Interviewer: How does a binder grip a surface where exposed aromatic rings lie among charged side chains and backbone groups that would otherwise bond to water? That is the problem on large ribosomal subunit protein bL27.

The target sequence, possibly one domain of the protein, is: MATKKSGGSSSNGRDSRGRRLGVKKFGSELVIPGNIIIRQRGTRYHPGRNVGMGKDHTIFSKIAGVVCFRKRTGGKVFVDVVPQSCLSSV

The starting design, a helical minibinder of 87 residues, is: DEYLKLRAKSSKKNDKLQKVLDEAYKLRKSSKKVRKKARKKVKKEYKKAAKAMKKFYNYLKKNPKYKIEAESAEIFLEIILEDAKEQ

Predicted starting complex, target first:
């Protein structure tokens, strides 16, 4: 691991923030545990079933399945991950 | 099965959209001309993703057994269209 730049500013490691915010996985997309579904600054979207939220408010899947969005009373949007077997049934 | 076909197409369009969004994000500190070109490409891919998801939603909407999936797809359409305006 080597810094190949001649710049020399060691404490000035302000990356481009490599964290493009937004919805990364949309409904009906397949995900596996650990997949990031939404990167957000606050809680614009809320974690639902089989979904976790990190300290940075990133919403991620806890299981393999398909992303499902739903609205709650008051307009809040929750994100679930539904196991694939549930989606193949009526 | 039409459900699986339309789902796969929507996922494929979203994957492409995410790649184009990542590319545009890398160019966010570039010149105004470069950023404008990148935004045009992003808007095109948003339209493609929205079109695929709208087709999927219309299919789901016709089948009562897909009620939950149809509601989810409708929310996605709103998200896609809103995000496209922010570009």
């Amino acid at each position: 691991m080597a810094t190949k730049k001649s710049g020399g500013s060691s404490s000035n490691g302000r990356d481009s923030r490599g964290r493009r915010l937004g919805v990364k996985k949309f409904g009906s997309e397949l995900v596996i545990p650990g997949n990031i579904i939404i990167r957000q600054r606050g809680t614009r979207y809320h974690p639902g079933r089989n979904v976790g939220m990190g300290k940075d408010h990133t919403i991620f899947s806890k299981i393999a399945g398909v992303v499902c969005f739903r609205k709650r009373t008051g307009g809040k949007v929750f994100v679930d991950v539904v196991p694939q077997s549930c989606l193949s049934s009526v | 099965d039409e459900y699986l076909k339309l789902r796969a197409k929507s996922s494929k369009k979203n994957d492409k959209l995410q790649k184009v969004l990542d590319e545009a994000y890398k160019l966010r500190k570039s010149s105004k001309k470069v950023r404008k070109k990148a935004r045009k490409k992003v808007k095109k891919e948003y339209k493609k993703a929205a079109k695929a998801m709208k087709k999927f939603y219309n299919y789901l909407k016709k089948n009562p057994k897909y009620k939950i999936e149809a509601e989810s797809a409708e929310i996605f359409l709103e998200i896609i269209l809103e995000d496209a305006k922010e570009q």

Designer: The binder's first helix runs along the target's R20, K24, F26 and E29, while its third lies against the strand carrying the target's F69. Every structure and outcome here is a computed prediction, with no laboratory measurement behind it.

Interviewer: The opening round replaces a binder aspartate, D22→Q. Is that variant a weaker or stronger partner for the target?

Designer: Weaker, the prediction suggests. In the first helix, D22 forms a salt bridge with the target's R20, whereas glutamine only grazes target residues G18, R19 and R20. Losing the charge pair is the probable cost, and aspartate stays.

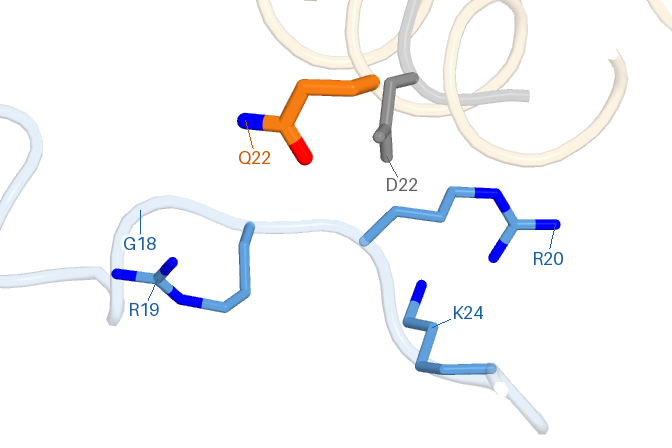
D22→Q, with the old side chain gray, the new one orange, and target residues G18, R19, R20 and K24 blue. In every panel, a dashed line is a polar contact in that particular model; a bond that most other predictions lack is treated as absent in the text.

Interviewer: What's F76→Y, in the third helix, likely to do to binding?

Designer: It's predicted to enhance it. Phenylalanine rests against the target's F26 and F69. Tyrosine keeps those aromatic neighbors and also reaches the target's V23, though that contact need not be the cause. Y76 is carried forward.

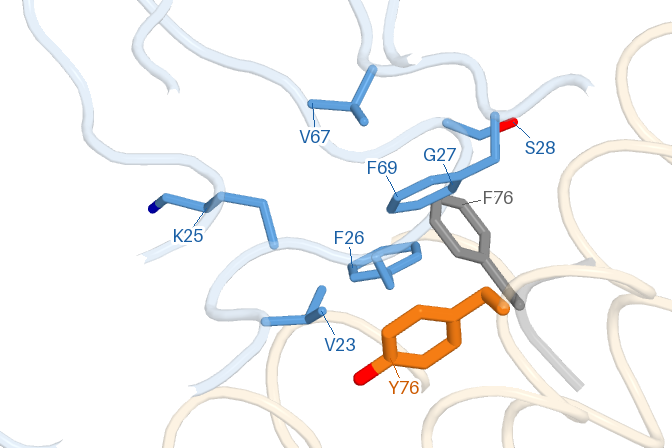
F76→Y among target residues including V23, F26 and F69.

Interviewer: Is Q18→Y an improvement over the best design so far?

Designer: No, it's a large predicted step backward. From the first helix, Q18 hydrogen-bonds to the target's R20 and V23 backbone and leans on its K24. Tyrosine trades all that for contact with the target's G22. A bulky ring apparently cannot stand in for the amide.

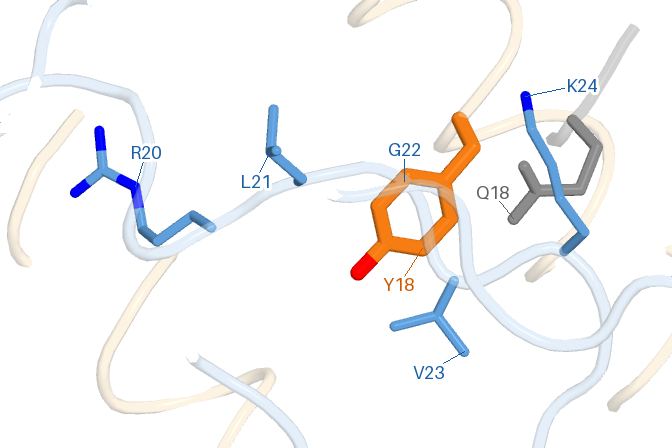
Q18→Y beside target residues R20 through K24.

Interviewer: Does V20→A make the binder a weaker or stronger partner?

Designer: Stronger, as modelled, so A20 is kept. Neither side chain has a steady contact with the target, and the binder's Q18 even loses a backbone hydrogen bond to the target's R20. The contacts don't explain the gain, though alanine's preference for helices might steady the first helix.

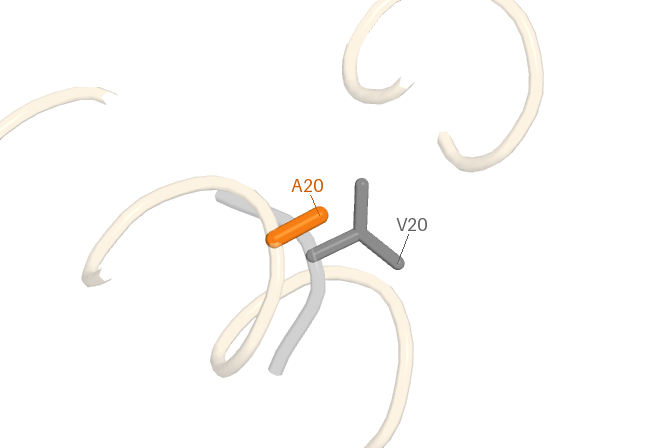
V20→A, with no target residue near enough to draw.

Interviewer: What's N63→Q likely to do?

Designer: It's expected to diminish binding, so asparagine remains. This position is in a binder loop, and neither residue settles against the target, which leaves the loss unexplained.

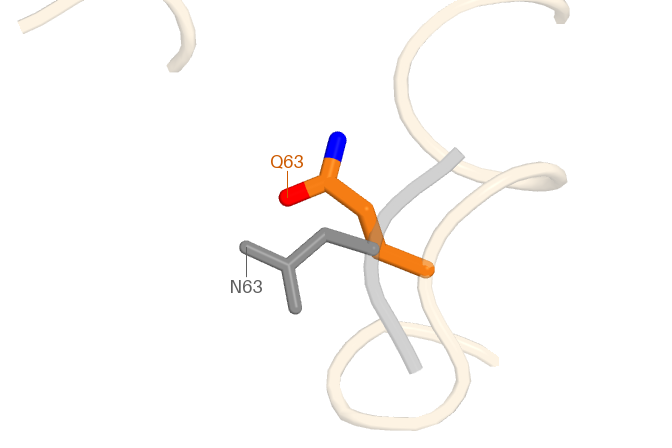
N63→Q, with no target residue close enough to show.

Interviewer: With A20 in place, is the reversal Y76→F an improvement?

Designer: No, predicted binding falls sharply. The ring still meets the target's F26 and F69 but loses V23. The binder's R7 and S11 also leave the target's F26, with S11 turning to its E29. Tyrosine may influence how the first helix sits, and it stays.

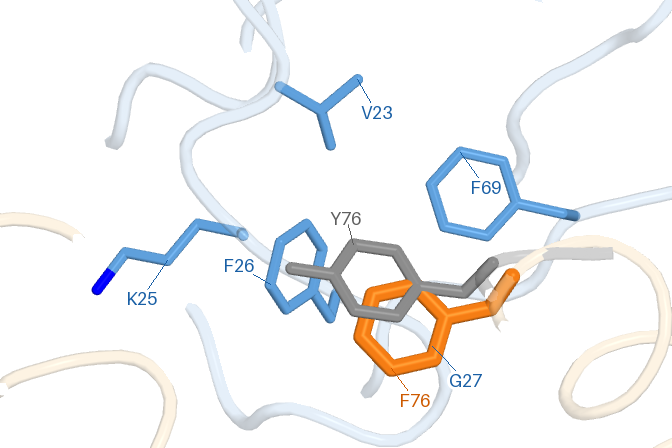
Y76→F near target residues including V23, F26 and F69.

Interviewer: Is the N14→K variant a weaker or stronger partner?

Designer: Much weaker, by prediction. In the first helix, N14 lies against the target's F26 and hydrogen-bonds to its K24 backbone and E29. Lysine makes a salt bridge with E29, but gives up the backbone bond and brings positive charge near the target's K25. The binder's Q18 loses its hydrogen bonds too, so the longer side chain seems to disturb its surroundings.

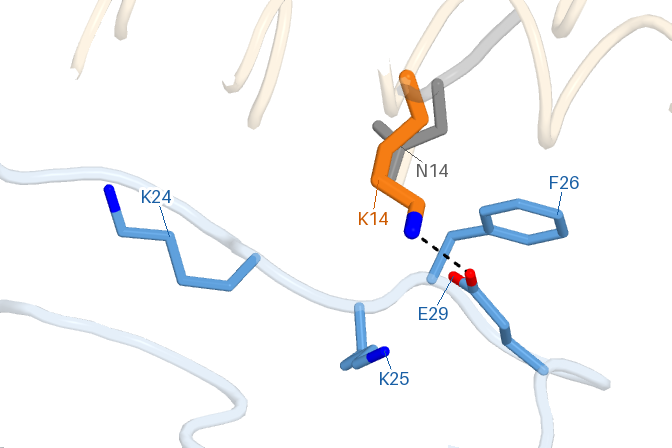
N14→K with target residues K24, K25, F26 and E29.

Interviewer: What's N14→Q likely to do to binding?

Designer: Diminish it, according to the prediction. Glutamine still touches the target's F26, but the hydrogen bonds to its K24 backbone and E29 disappear. The amide is the same with one more methylene behind it, which suggests that reach matters.

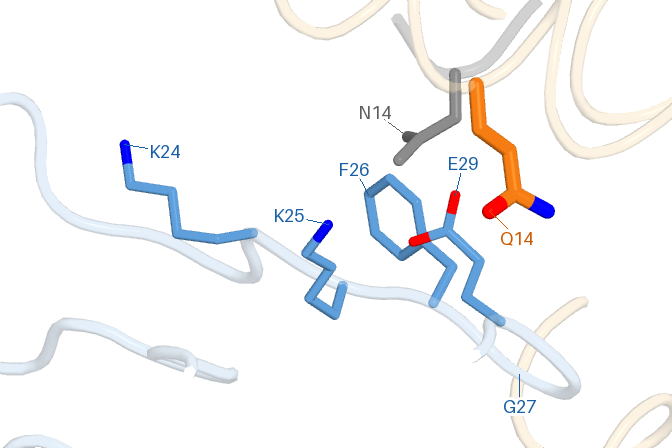
N14→Q near target residues including K24, F26 and E29.

Interviewer: Are K65→T and S72→E together an improvement over the best design so far?

Designer: No, they're a major computed setback, and both are dropped. The binder's K65 is in a loop with no lasting target contact, while S72, in the third helix, nestles against the target's C68 and F69 and hydrogen-bonds to the F69 backbone. The variant cannot be placed reliably on the target. Glutamate may be too large for that spot, but the effects of the two replacements can't be separated.

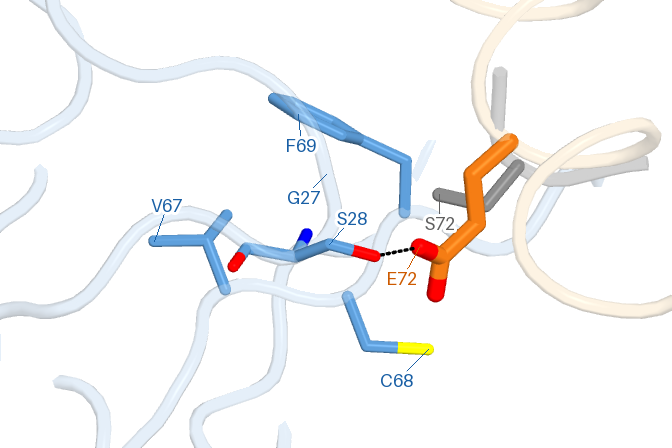
S72→E beside target residues including V67, C68 and F69.

Interviewer: Does N14→R give a weaker or stronger partner?

Designer: Far weaker, in the model. Like asparagine, arginine touches the target's F26 and bonds to its K24 backbone, and it forms a salt bridge with E29. Elsewhere, new hydrogen bonds appear, but the binder's Q18 loses its bond to the target's R20, and the binder's R7 leaves the target's L30. Those shifts may matter, though the contacts don't clearly explain so large a drop.

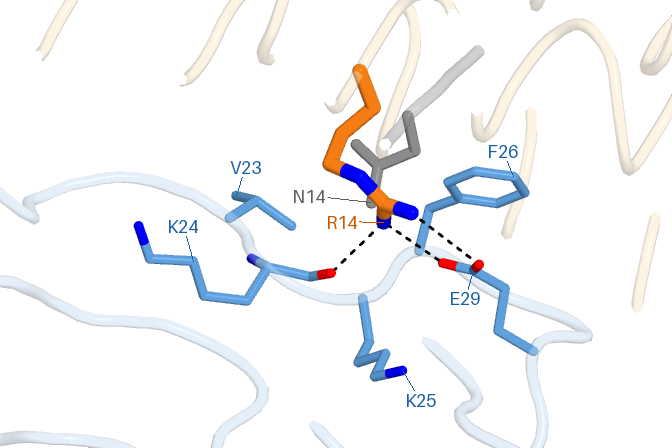
N14→R with target residues V23 through F26 and E29.

Interviewer: What's R7→M likely to do?

Designer: It's predicted to diminish binding greatly. Early in the first helix, R7 lies across the target's F26, S28 and L30. Methionine retains F26 and L30 but misses S28. Arginine's reach or polarity may suit this partly polar patch, and it stays.

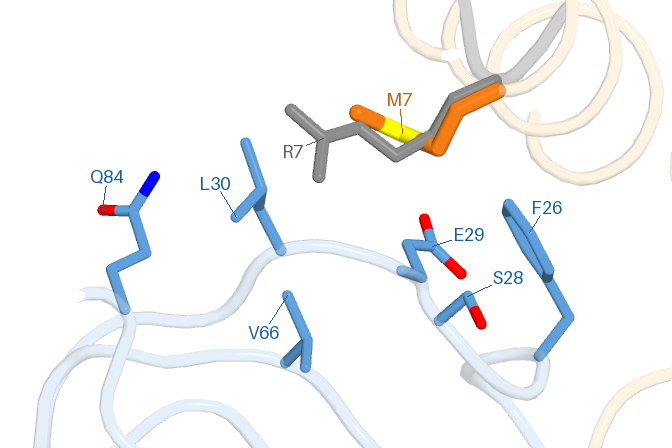
R7→M near target residues including F26, S28 and L30.

Interviewer: Is the pair S10→N and S11→A an improvement?

Designer: Yes, a predicted improvement, and both are carried forward. These first-helix positions touch the target's F26 before and after. The binder's I75 gains contact with the target's V77, and the binder's D15 no longer sits close to the target's like-charged E29. Reduced repulsion could help, but neither replacement can be credited alone.

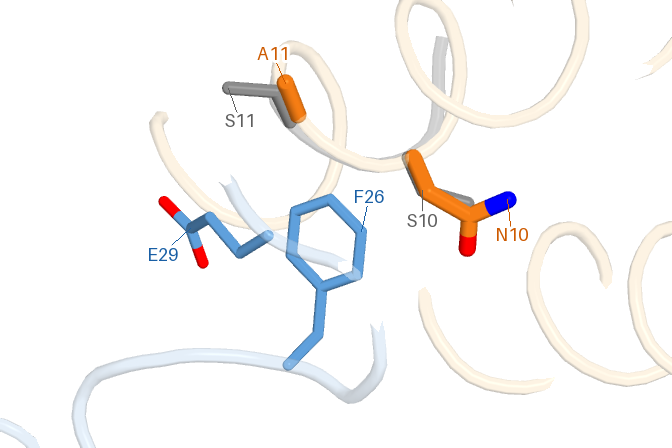
S10→N and S11→A beside target residues F26 and E29.

Interviewer: On this updated design, does N14→R make a weaker or stronger partner?

Designer: Weaker, as computed. Arginine keeps contact with the target's F26 and pairs with its E29, but here it loses asparagine's bond to the K24 backbone and approaches the positive K25. The salt bridge apparently doesn't compensate.

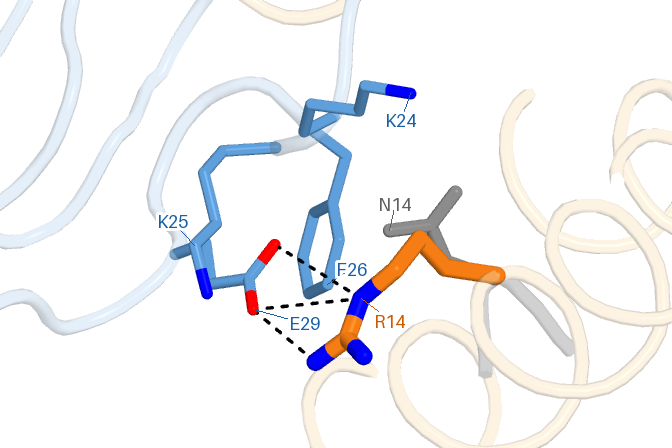
N14→R among target residues K24, K25, F26 and E29.

Interviewer: What's N14→Y likely to do to binding?

Designer: A steep decline is expected. Tyrosine rests on the target's K24 and bonds to its V23 backbone, abandoning asparagine's hydrogen bonds and F26 contact. The binder's R7 and I79 also lose packing, so making room for the ring may unsettle the wider interface.

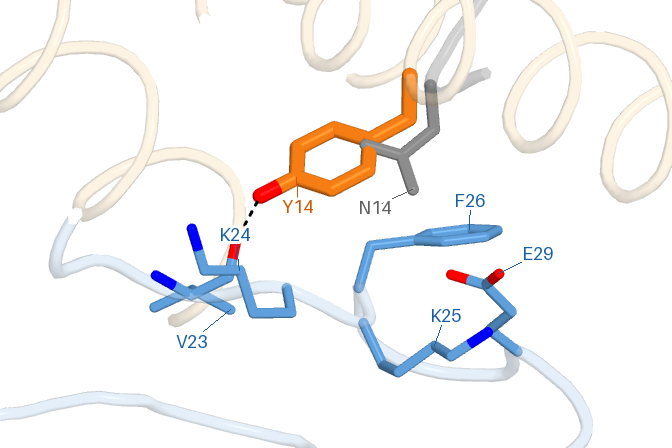
N14→Y beside target residues V23 through F26 and E29.

Interviewer: Is N14→D an improvement over the best design so far?

Designer: No, it's a big step backward in predicted binding, and N14 stays. Aspartate has nearly the same shape and still touches the target's F26, but it cannot donate hydrogen bonds as the amide does, and it puts negative charge beside the target's E29. The binder's third helix also loses contact with the target's V23 and V77. Matching the size seems insufficient.

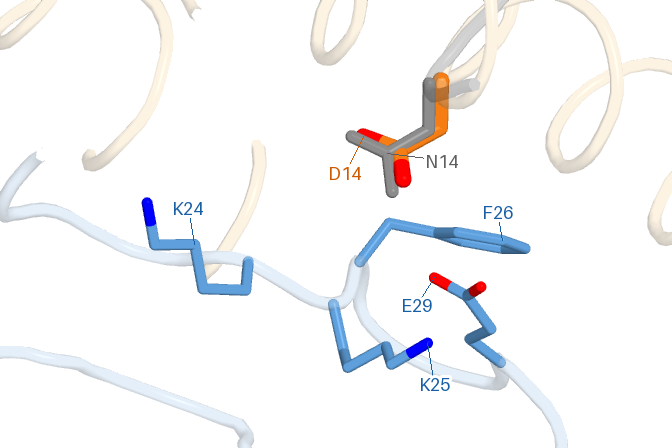
N14→D with target residues K24, K25, F26 and E29.

Interviewer: Is the F56→E variant, altered in the second helix, a weaker or stronger partner?

Designer: Weaker, the model indicates. Phenylalanine's packing against the target's S28 becomes a hydrogen bond, while the binder's R7 slips off the target's F26 and L30 and bonds to the S28 backbone. The new polar contacts may not repay the lost packing.

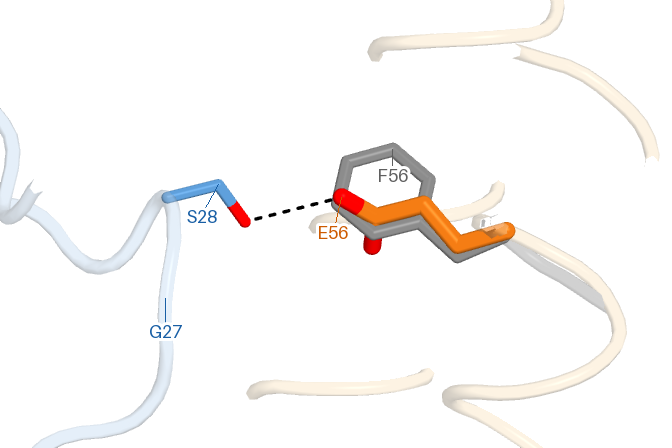
F56→E next to target residues G27 and S28.

Interviewer: With the binder's N10 and A11 present, what's Y76→F likely to do?

Designer: It's predicted to diminish binding, so tyrosine remains. This time phenylalanine keeps the target's V23, F26 and F69 and adds G27, so V23 contact alone can't explain tyrosine's advantage. The binder's R7, N10 and A11 all come away from the target's F26, although the binder's L17 now meets it. That again hints at an effect on the seating of the first helix.

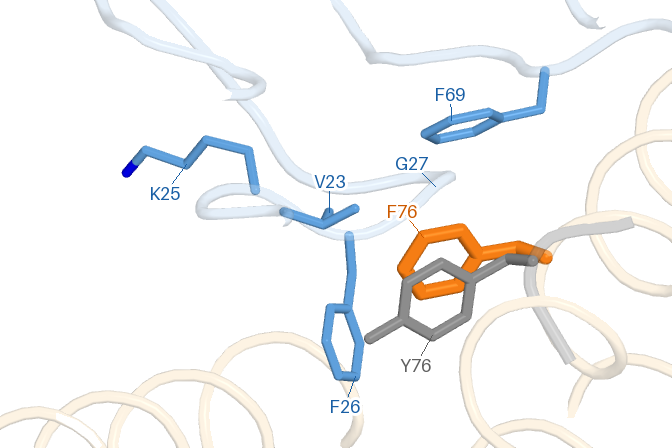
Y76→F among target residues including V23, F26, G27 and F69.

Interviewer: Is L21→Q in the binder an improvement?

Designer: No, it's predicted to be on par, and leucine is retained. Either side chain reaches from the first helix to lie against the target's R20, so this contact seems to tolerate a polar tip.

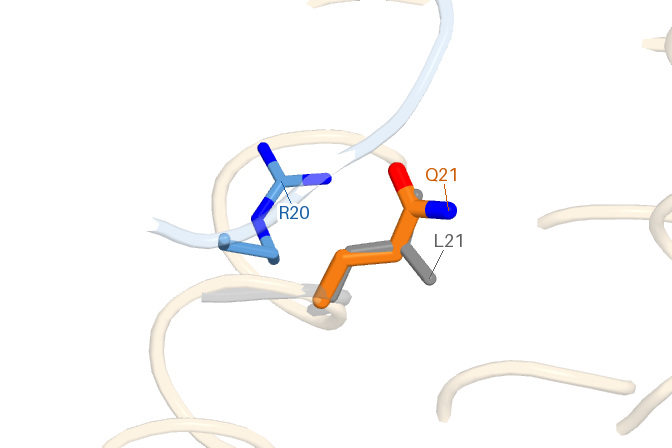
The binder's L21→Q beside target residue R20.

Interviewer: Do I75→Y and Y76→W together make a weaker or stronger partner?

Designer: Far weaker, by prediction, and neither is kept. Beforehand, the binder's I75 fits against the target's F69, R70, K71 and V77, and Y76 against its V23, F26 and F69. Afterward, no dependable bound arrangement emerges. Larger rings may crowd this face of the third helix, but the round doesn't isolate either replacement.

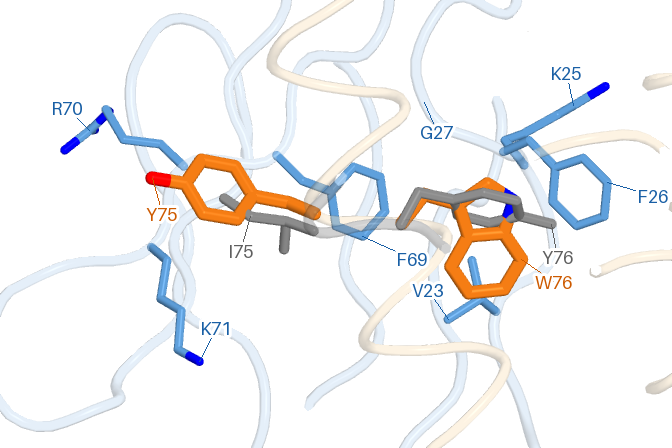
I75→Y and Y76→W near target residues including F26, F69, R70 and K71.

Interviewer: Which design comes out best overall?

Designer: The one carrying S10→N, S11→A, V20→A and F76→Y. It is predicted to bind far better than the start, and its interface is modelled with confidence.

Its sequence is: DEYLKLRAKNAKKNDKLQKALDEAYKLRKSSKKVRKKARKKVKKEYKKAAKAMKKFYNYLKKNPKYKIEAESAEIYLEIILEDAKEQ

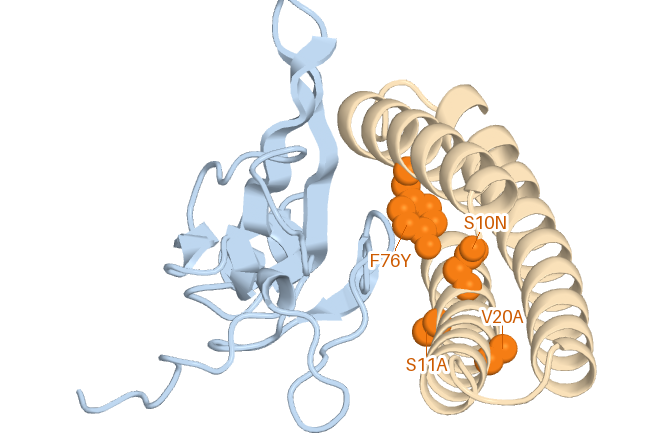
The final complex, with the target pale blue, the binder pale orange, and side chains that differ from the start as orange spheres.

Interviewer: What does this target want from a binder?

Designer: The predictions favor well-placed amides beside a covered aromatic patch. On the binder's first helix, that means asparagine at 14 and glutamine at 18, bonding to the target's backbone and to its E29 and R20 respectively, plus aspartate at 22 to pair with R20. The binder's R7, N10 and A11 cover the target's F26, although the last two are supported only as a pair.

On the second helix, phenylalanine is favored over glutamate at 56. On the third, tyrosine is favored at 76, against the target's F26 and F69. The binder's S72, I75 and I79 also surround F69, and its E78 and D83 form salt bridges with the target's K71 and R44, but none of these is tested alone. Away from the interface, binder positions 20 and 63 favor alanine and asparagine, for uncertain reasons.

The predictions argue against longer or charged side chains at binder position 14, tyrosine at 18, methionine at 7 and losing the charge at 22. More tentatively, they discourage added bulk at 72, 75 and 76. They favor preserving the existing fit over adding a salt bridge that disturbs it.